# Substitutions in a minibinder directed at MraZ

The target was the transcriptional regulator MraZ from Fibrobacteraceae.

Target sequence: MELNAFIGNAKTAIDEKGRSSFPREFRRLLSEEESSSLILAYGSRDSLILFTLEEYRKFIAKIESRPQTSKNVRFNRMFKANSHYVSLDGQNRILLSKNDIAYAKLDGEVLYVARSGKSAELWNPSIYNEKFGFNTEEDFNEFDAGFFDDEPSGDVDENR

Starting binder sequence: GLSEEEKEEIIREILQEYANMYREFFRGGDDDDDEPVELDEEDEELLKGLFPDDIEEILRELE

Folding the sequences together gives this model.
Amino acid sequence: MELNAFIGNAKTAIDEKGRSSFPREFRRLLSEEESSSLILAYGSRDSLILFTLEEYRKFIAKIESRPQTSKNVRFNRMFKANSHYVSLDGQNRILLSKNDIAYAKLDGEVLYVARSGKSAELWNPSIYNEKFGFNTEEDFNEFDAGFFDDEPSGDVDENR
Amino acid sequence: GLSEEEKEEIIREILQEYANMYREFFRGGDDDDDEPVELDEEDEELLKGLFPDDIEEILRELE
């Protein structure tokens, strides 16, 4: 069975006009229709999210299915209002706006990080590494202790 | 009417709430992430430019 989702990450270039090369491994999974109807939205502060149209519709359905509190209604409106269509051009690039670049603080390079399904986060590689990288043995040990444990989380093994 | 200073304070609060909502939604709302997202002046200018219609609607509703 072929995995029909993006996996891994890839660092690519972005030029001064906002054209970002799209990872070839992700491109292979897109149909022509999908590649002409991608959607770029704001993610958490300092990141963008790229969706196929189908992944975007699933996300919107999910956020609209939550209770319609004032906070949730505002989030839904903001998220949709700041989403925009992008498409791959003939050189397999997408065009990011000046606001996209400023929001994610992009500078010369973009890190594409696979998300769920055919979606990916776009990050400044340095910022991503600062937030999620393992720069010390201590950082890695804390992550590894929880991440690879198949049993319920136990912060401390009781001696007895 | 709201004064200009009152409008600016309300706008700052709106922008802070937006940043917090984005963090919560995409980070899963961990308890350790309850601290407000820090926004500097450049962040505020950017976000204000991104959401002008939504901000205007909220301000109108507060009158």
């Amino acid at each position: 069975m072929e995995l029909n989702a993006f996996i891994g990450n890839a660092k690519t270039a972005i030029d001064e006009k906002g054209r970002s090369s799209f990872p070839r491994e992700f491109r292979r999974l897109l149909s022509e229709e999908e590649s002409s109807s991608l959607i770029l939205a704001y993610g958490s502060r300092d990141s963008l999210i790229l969706f196929t149209l189908e992944e975007y519709r699933k996300f919107i359905a999910k956020i609209e299915s939550r209770p319609q509190t004032s906070k949730n209604v505002r989030f839904n409106r903001m998220f949709k209002a700041n989403s925009h269509y992008v498409s791959l051009d003939g050189q397999n690039r997408i065009l990011l706006s000046k606001n996209d670049i400023a929001y994610a603080k992009l500078d010369g390079e973009v890190l594409y990080v696979a998300r769920s399904g055919k979606s990916a986060e776009l990050w400044n590689p340095s910022i991503y590494n600062e937030k999620f990288g393992f720069n010390t043995e201590e950082d890695f040990n804390e992550f590894d202790a929880g991440f690879f444990d198949d049993e319920p989380s136990g912060d401390v093994d009781e001696n007895r | 009417g709201l004064s200009e200073e009152e409008k600016e304070e309300i706008i700052r609060e709106i922008l802070q709430e937006y940043a917090n909502m984005y963090r919560e939604f995409f980070r899963g709302g961990d308890d350790d992430d309850d601290e407000p997202v820090e926004l500097d002046e450049e962040d505020e200018e950017l976000l204000k430019g991104l959401f002008p219609d939504d901000i205007e609607e909220i301000l109108r509703e507060l009158e």

All structures and binding effects reported here were computed, not measured.

1. Modelling indicated that p.Phe26Val, in the binder's first helix, weakened the interface. Neither the starting binder nor this variant could be placed reliably on MraZ, so no contact explained the loss.

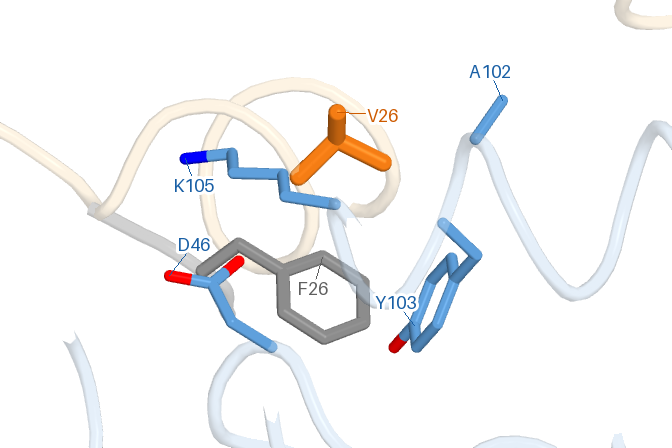
Binder substitution p.Phe26Val (old side chain gray, new orange), overlaid with target Asp46, Ala102, Tyr103 and Lys105 (blue). Only one of the repeated predictions is pictured each time, with dashes for its possible hydrogen bonds; the text counts only contacts that most of the models share.

2. The variant combining p.Phe26Lys with second-helix p.Leu46Ile and p.Leu50Ser looked like a step backward in the predictions. Its placement was also uncertain, and no single substitution could be blamed.

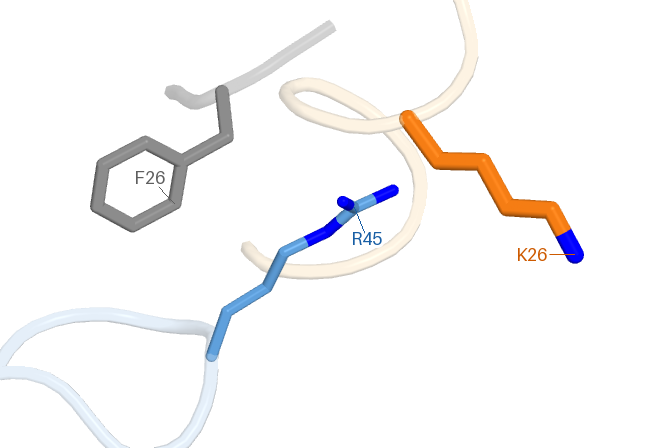
Overlay of p.Phe26Lys with target Arg45.

3. With p.Phe26Leu, predicted binding stayed about level. Leucine preserved the hydrophobic character, but the binding mode remained unresolved and the substitution was not kept.

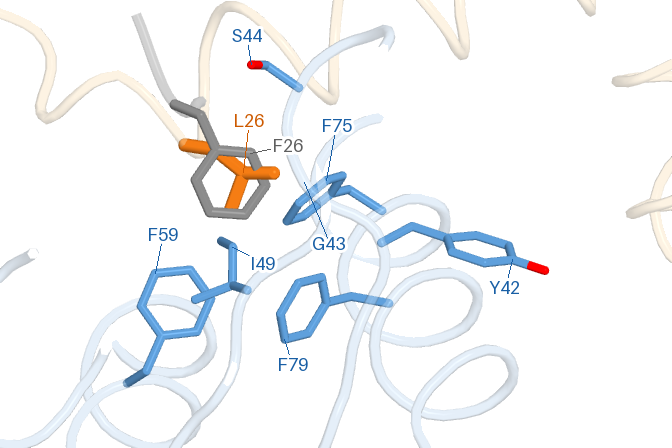
p.Phe26Leu with target Ile49, Phe59, Phe75 and Phe79.

4. First-helix p.Tyr18Val and p.Tyr22Trp, with second-helix p.Asp43Gln, weakened the modelled interface. No dependable complex emerged to show why.

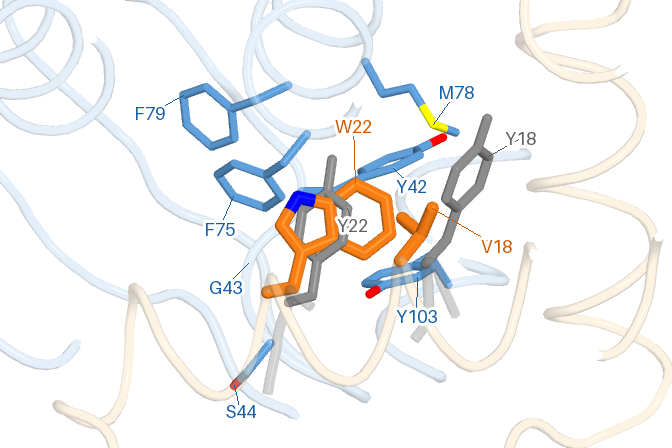
p.Tyr22Trp and p.Tyr18Val with target Tyr42, Phe75, Met78 and Tyr103.

5. The loop variant p.Phe51Glu appeared to be a setback for predicted binding. It exchanged an aromatic ring for a charge, but its contacts could not be assigned.

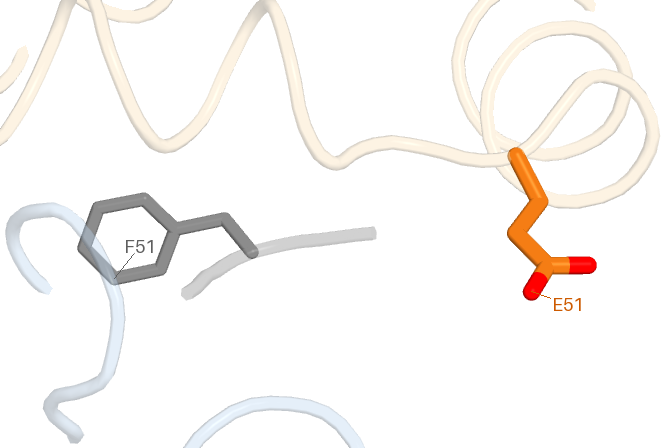
Overlay of p.Phe51Glu, with no target residue close enough to draw.

6. When p.Leu50Tyr was introduced in the second helix, computed binding fell, again without an interpretable complex. The starting binder remained the parent sequence.

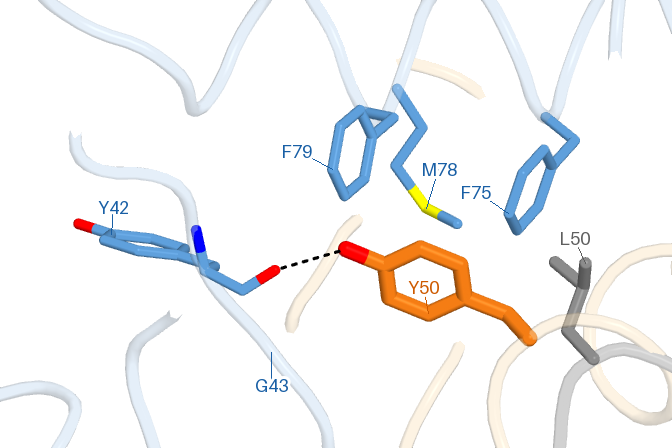
Overlay of p.Leu50Tyr with target Tyr42, Phe75, Met78 and Phe79.

7. According to the model, p.Tyr22Gln in the first helix strengthened the interface. The binder now took a defined position, with its Gln22 hydrogen-bonding to target Tyr103 and the backbone of Tyr42 and Gly43 while resting against Ser44 and Phe75. A flexible amide probably suited these polar groups better than a bulky ring. This variant became the parent sequence.

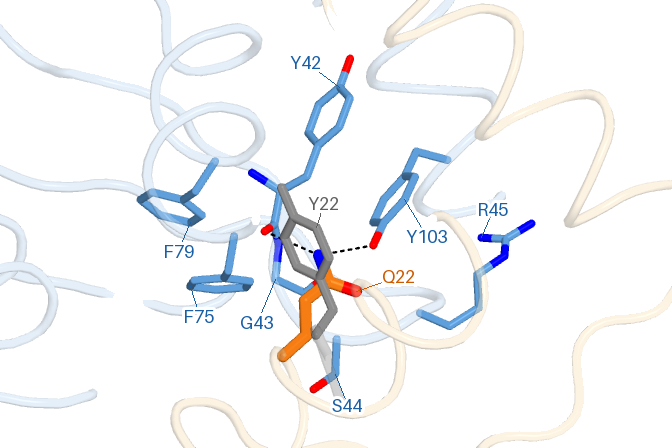
p.Tyr22Gln with target Tyr42, Gly43, Ser44 and Tyr103.

8. The first-helix variant carrying p.Ile14Thr, p.Met21Arg and p.Phe26Glu looked like a large step backward in the predictions and could no longer be placed reliably. In the parent sequence, binder Ile14 had touched target Arg74 and Met78, and binder Met21 had lain against target Lys71 and Phe75. Binder Phe26 had occupied a pocket of target Gly43, Ile49, Phe59, Phe79 and Arg115. Polar replacements presumably suited this largely hydrophobic surface poorly, although their effects were not separated.

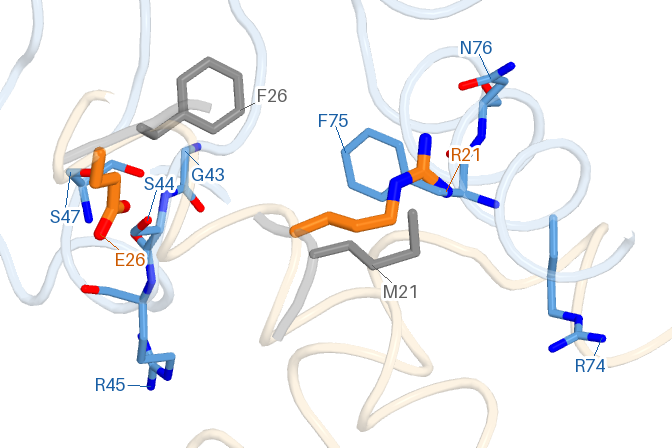
Overlay of p.Phe26Glu and p.Met21Arg with target Gly43, Arg45, Arg74 and Phe75.

9. With p.Asp40Ser, expected binding was essentially unchanged. Neither residue at this loop position engaged the target consistently, although binder Asp43 now approached the like-charged target Asp46. The parent sequence was retained.

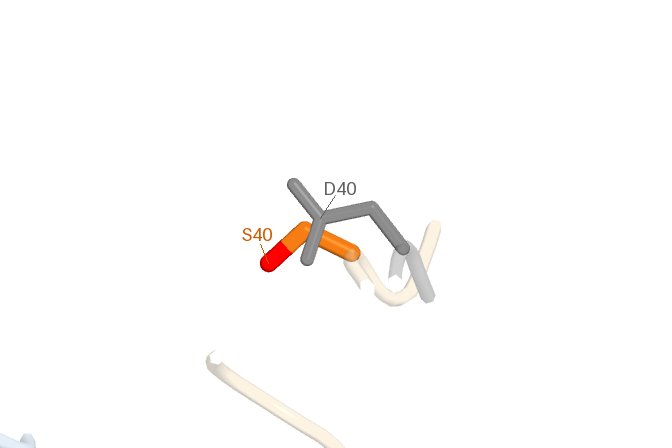
p.Asp40Ser, with no target residue within drawing range.

10. The model indicated that p.Leu47Tyr in the second helix strengthened the interface. Tyrosine preserved the leucine's packing against target Tyr103 and added a hydrogen bond to it, which plausibly outweighed the lost contact between binder Gln22 and target Phe75. The substitution was carried forward.

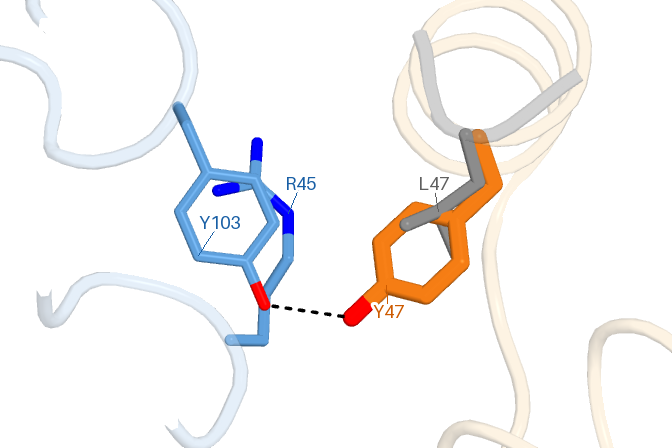
p.Leu47Tyr with target Arg45 and Tyr103.

11. The first-helix variant p.Arg27Glu emerged as a predicted setback and was not adopted. Arginine had formed a salt bridge with target Glu121 and packed against it and Phe132. Glutamate instead hydrogen-bonded to target Ser44 and paired with Lys131, while binder Phe25 lost contact with target Lys62. The new interactions apparently did not make up for the old.

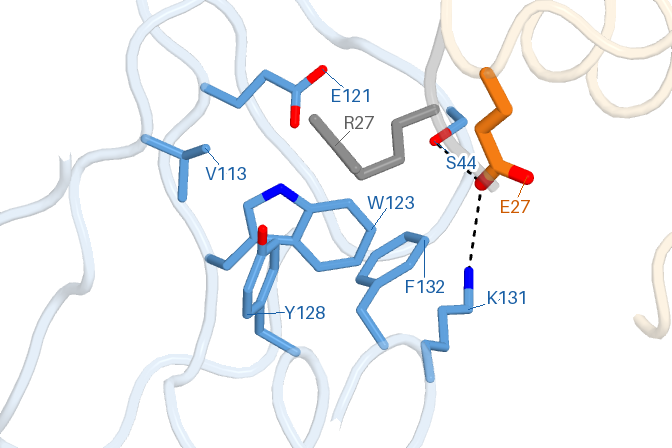
p.Arg27Glu with target Ser44, Glu121, Lys131 and Phe132.

12. When p.Phe25Tyr, p.Arg27Trp and p.Tyr47Gln were combined, predicted binding dropped sharply and no trustworthy complex remained. Binder Phe25 had nestled among target Phe59, Lys62, Ile63, Arg66 and Phe75. The variant added a hydroxyl there and removed both the charge that paired with target Glu121 and the ring that met target Tyr103. Any of these changes could have contributed.

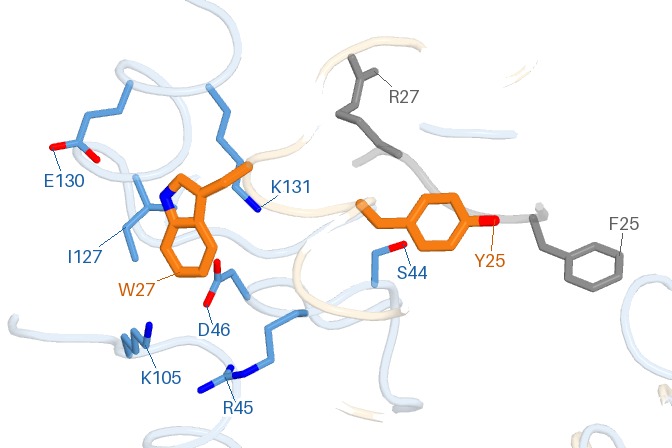
Overlay of p.Phe25Tyr and p.Arg27Trp with target Ser44, Arg45, Asp46 and Lys131.

13. Together, p.Phe25Trp, p.Arg27Glu, p.Leu46Arg and p.Gly49Lys strengthened the modelled interface. Binder Trp25 presented a larger ring to the phenylalanine's partners, and binder Glu27 again exchanged target Glu121 and Phe132 for Ser44. In the second helix, binder Leu46 had packed against target Ala102 and Tyr103. Arginine kept the Tyr103 contact, hydrogen-bonded to its backbone and formed a salt bridge with target Asp46, despite the positive target Arg45 and Lys105 nearby. Binder position 49 made no lasting contact before or after.

Elsewhere, binder Tyr18 and Phe26 lost contact with target Phe79 and Arg115, respectively, and binder Tyr47 lost its hydrogen bond. Because p.Arg27Glu alone had been unfavorable, the other substitutions probably compensated for it. All four entered the parent sequence.

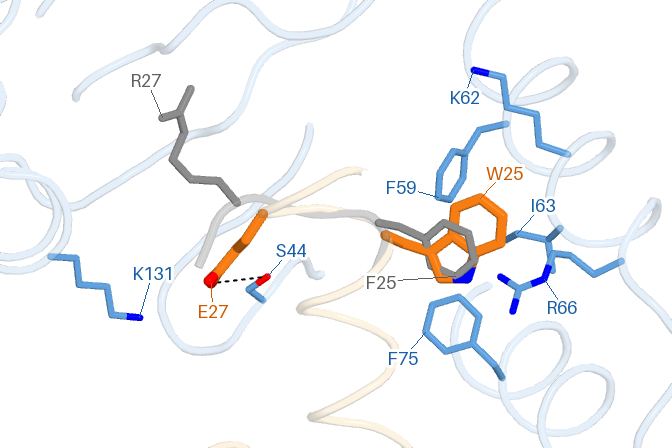
p.Phe25Trp and p.Arg27Glu with target Ser44, Phe59, Ile63, Phe75 and Lys131.

14. The variant with p.Tyr18Phe, p.Leu50Ile and p.Asp54Ser looked like an improvement in the predictions. Lacking the hydroxyl, binder Phe18 reached target Phe79 as well as Phe75 and Met78, consistent with a nonpolar site. Binder Ile50 still packed against target Tyr42 and Tyr103, gaining Asn99 but giving up a backbone hydrogen bond to Asn82.

In the third helix, binder Ser54 stayed against target Met78 and replaced the aspartate's salt bridge to target Arg77 with a hydrogen bond to Asn82. Binder Phe26 also regained target Arg115, and binder Glu27 paired with target Lys131. All three substitutions were kept, although none could be credited individually.

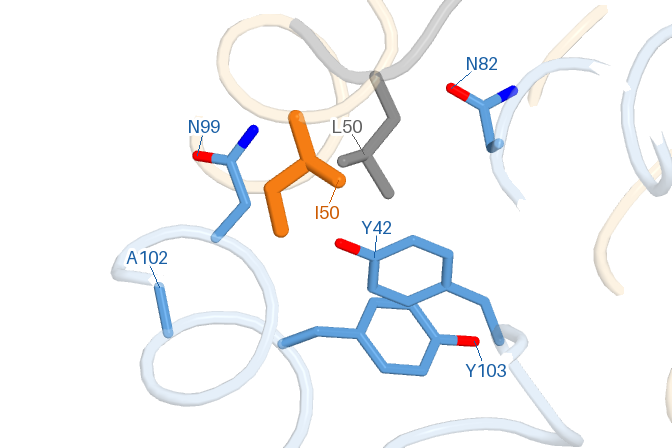
p.Leu50Ile with target Tyr42, Asn82, Asn99 and Tyr103.

15. With p.Phe26Ser and p.Ile58Glu, computed binding fell steeply. Binder Ser26 hydrogen-bonded to target Ser44 but gave up the phenylalanine's pocket contacts, and binder Glu27 lost its hold on target Ser44 and Lys131. In the third helix, binder Glu58 retained packing against target Arg74 and added salt bridges to it and Arg77. The loss of hydrophobic packing probably outweighed these gains.

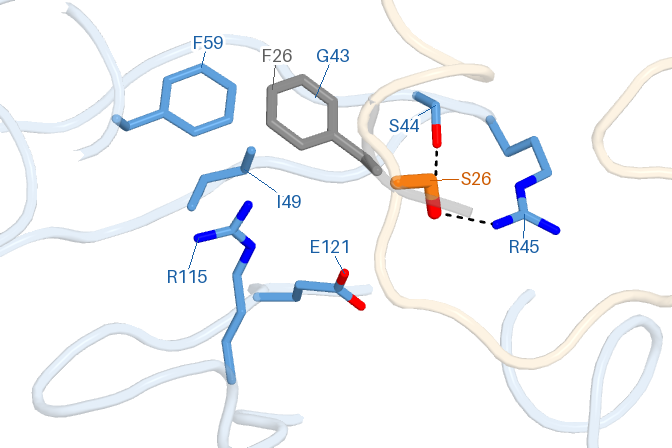
p.Phe26Ser with target Gly43, Ser44, Ile49, Phe59 and Arg115.

16. In the model, first-helix p.Leu15Val and loop substitution p.Asp31Pro strengthened the interface. Binder Leu15 had only grazed target Met78, and binder Val15, Asp31 and Pro31 had no persistent partners, so direct contacts did not explain the gain. Among other shifts, the backbone of binder Gln22 gained a hydrogen bond to target Ser44. Proline may have restrained the loop, but it was not tested alone. Both substitutions were carried forward.

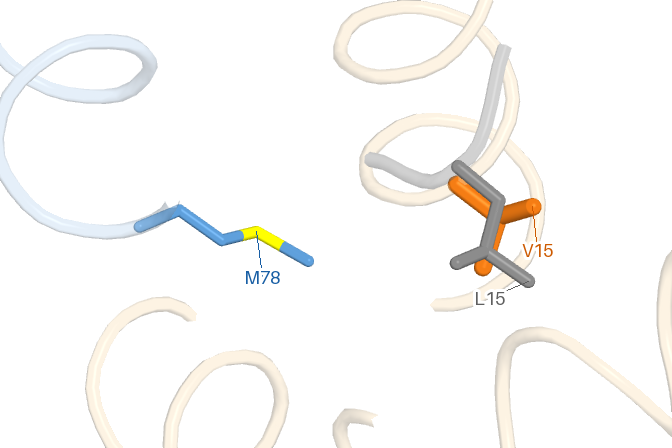
p.Leu15Val with target Met78.

17. The variant carrying p.Asn20Asp, p.Met21Leu and p.Phe51Leu amounted to a large predicted setback. Binder position 20 had no stable contact in either form, while binder Leu21 kept target Lys71 and Phe75 but lost Asn72. Binder Phe51 had spanned target Tyr42, Met78, Asn82 and Tyr103, whereas leucine reached only Met78. Binder Tyr47 also disengaged from target Tyr103. This suggested that the ring at binder position 51 supported the surrounding interface in a way that new packing by binder Pro52 could not replace.

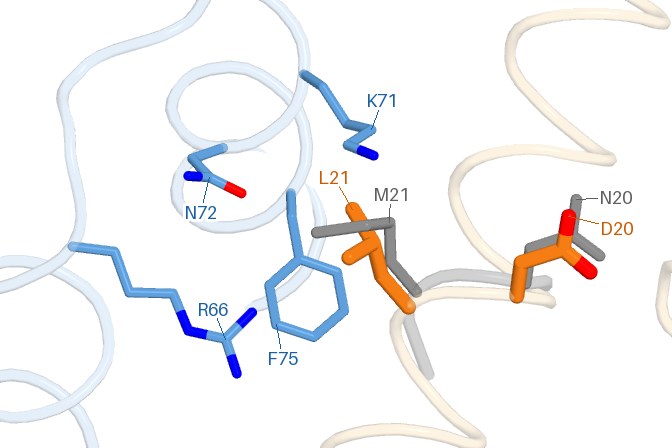
p.Met21Leu and p.Asn20Asp with target Arg66, Lys71, Asn72 and Phe75.

Variant 16 was the best design overall, with a well-defined modelled interface and far better predicted binding than the starting binder.

Final binder sequence: GLSEEEKEEIIREIVQEFANMQREWFEGGDPDDDEPVELDEEDEERYKKIFPDSIEEILRELE

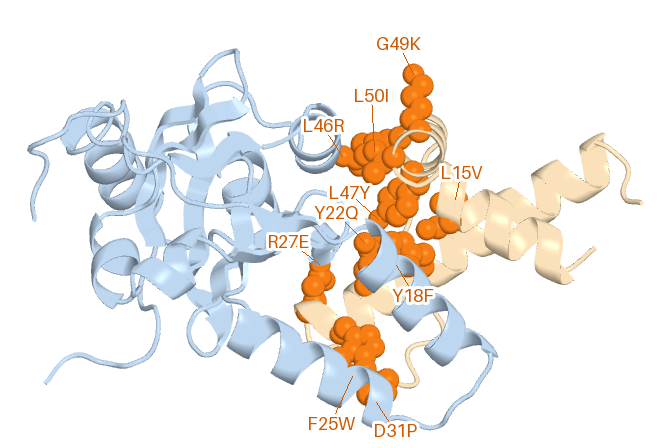
The final complex, with MraZ pale blue, the binder pale orange and side chains differing from the start as orange spheres.

The predictions favored a first helix that laid large hydrophobic side chains (binder Phe18, Met21, Trp25 and Phe26) over the target surface formed by Ile49, Phe59, Ile63, Phe75, Met78 and Phe79. Beside them, they favored glutamine at binder position 22 to hydrogen-bond with the target backbone. Around target Tyr42 and Tyr103, the preferred binder residues were a hydrogen-bonding aromatic at 47, an aliphatic residue at 50 and phenylalanine at 51. Only Gln22 and Tyr47 were shown to improve predicted binding as single substitutions.

Complementary charges completed the modelled interface, with binder Glu17, Asp43 and Arg46 pairing with target Arg74, Arg45 and Asp46, respectively, and binder Glu57 and Glu61 with target Arg77. The predictions disfavored small or polar residues at binder position 26 and variants that removed the ring at 51 or the methionine at 21, although much of that evidence came from combined substitutions. Added salt bridges did not appear to compensate for lost hydrophobic packing.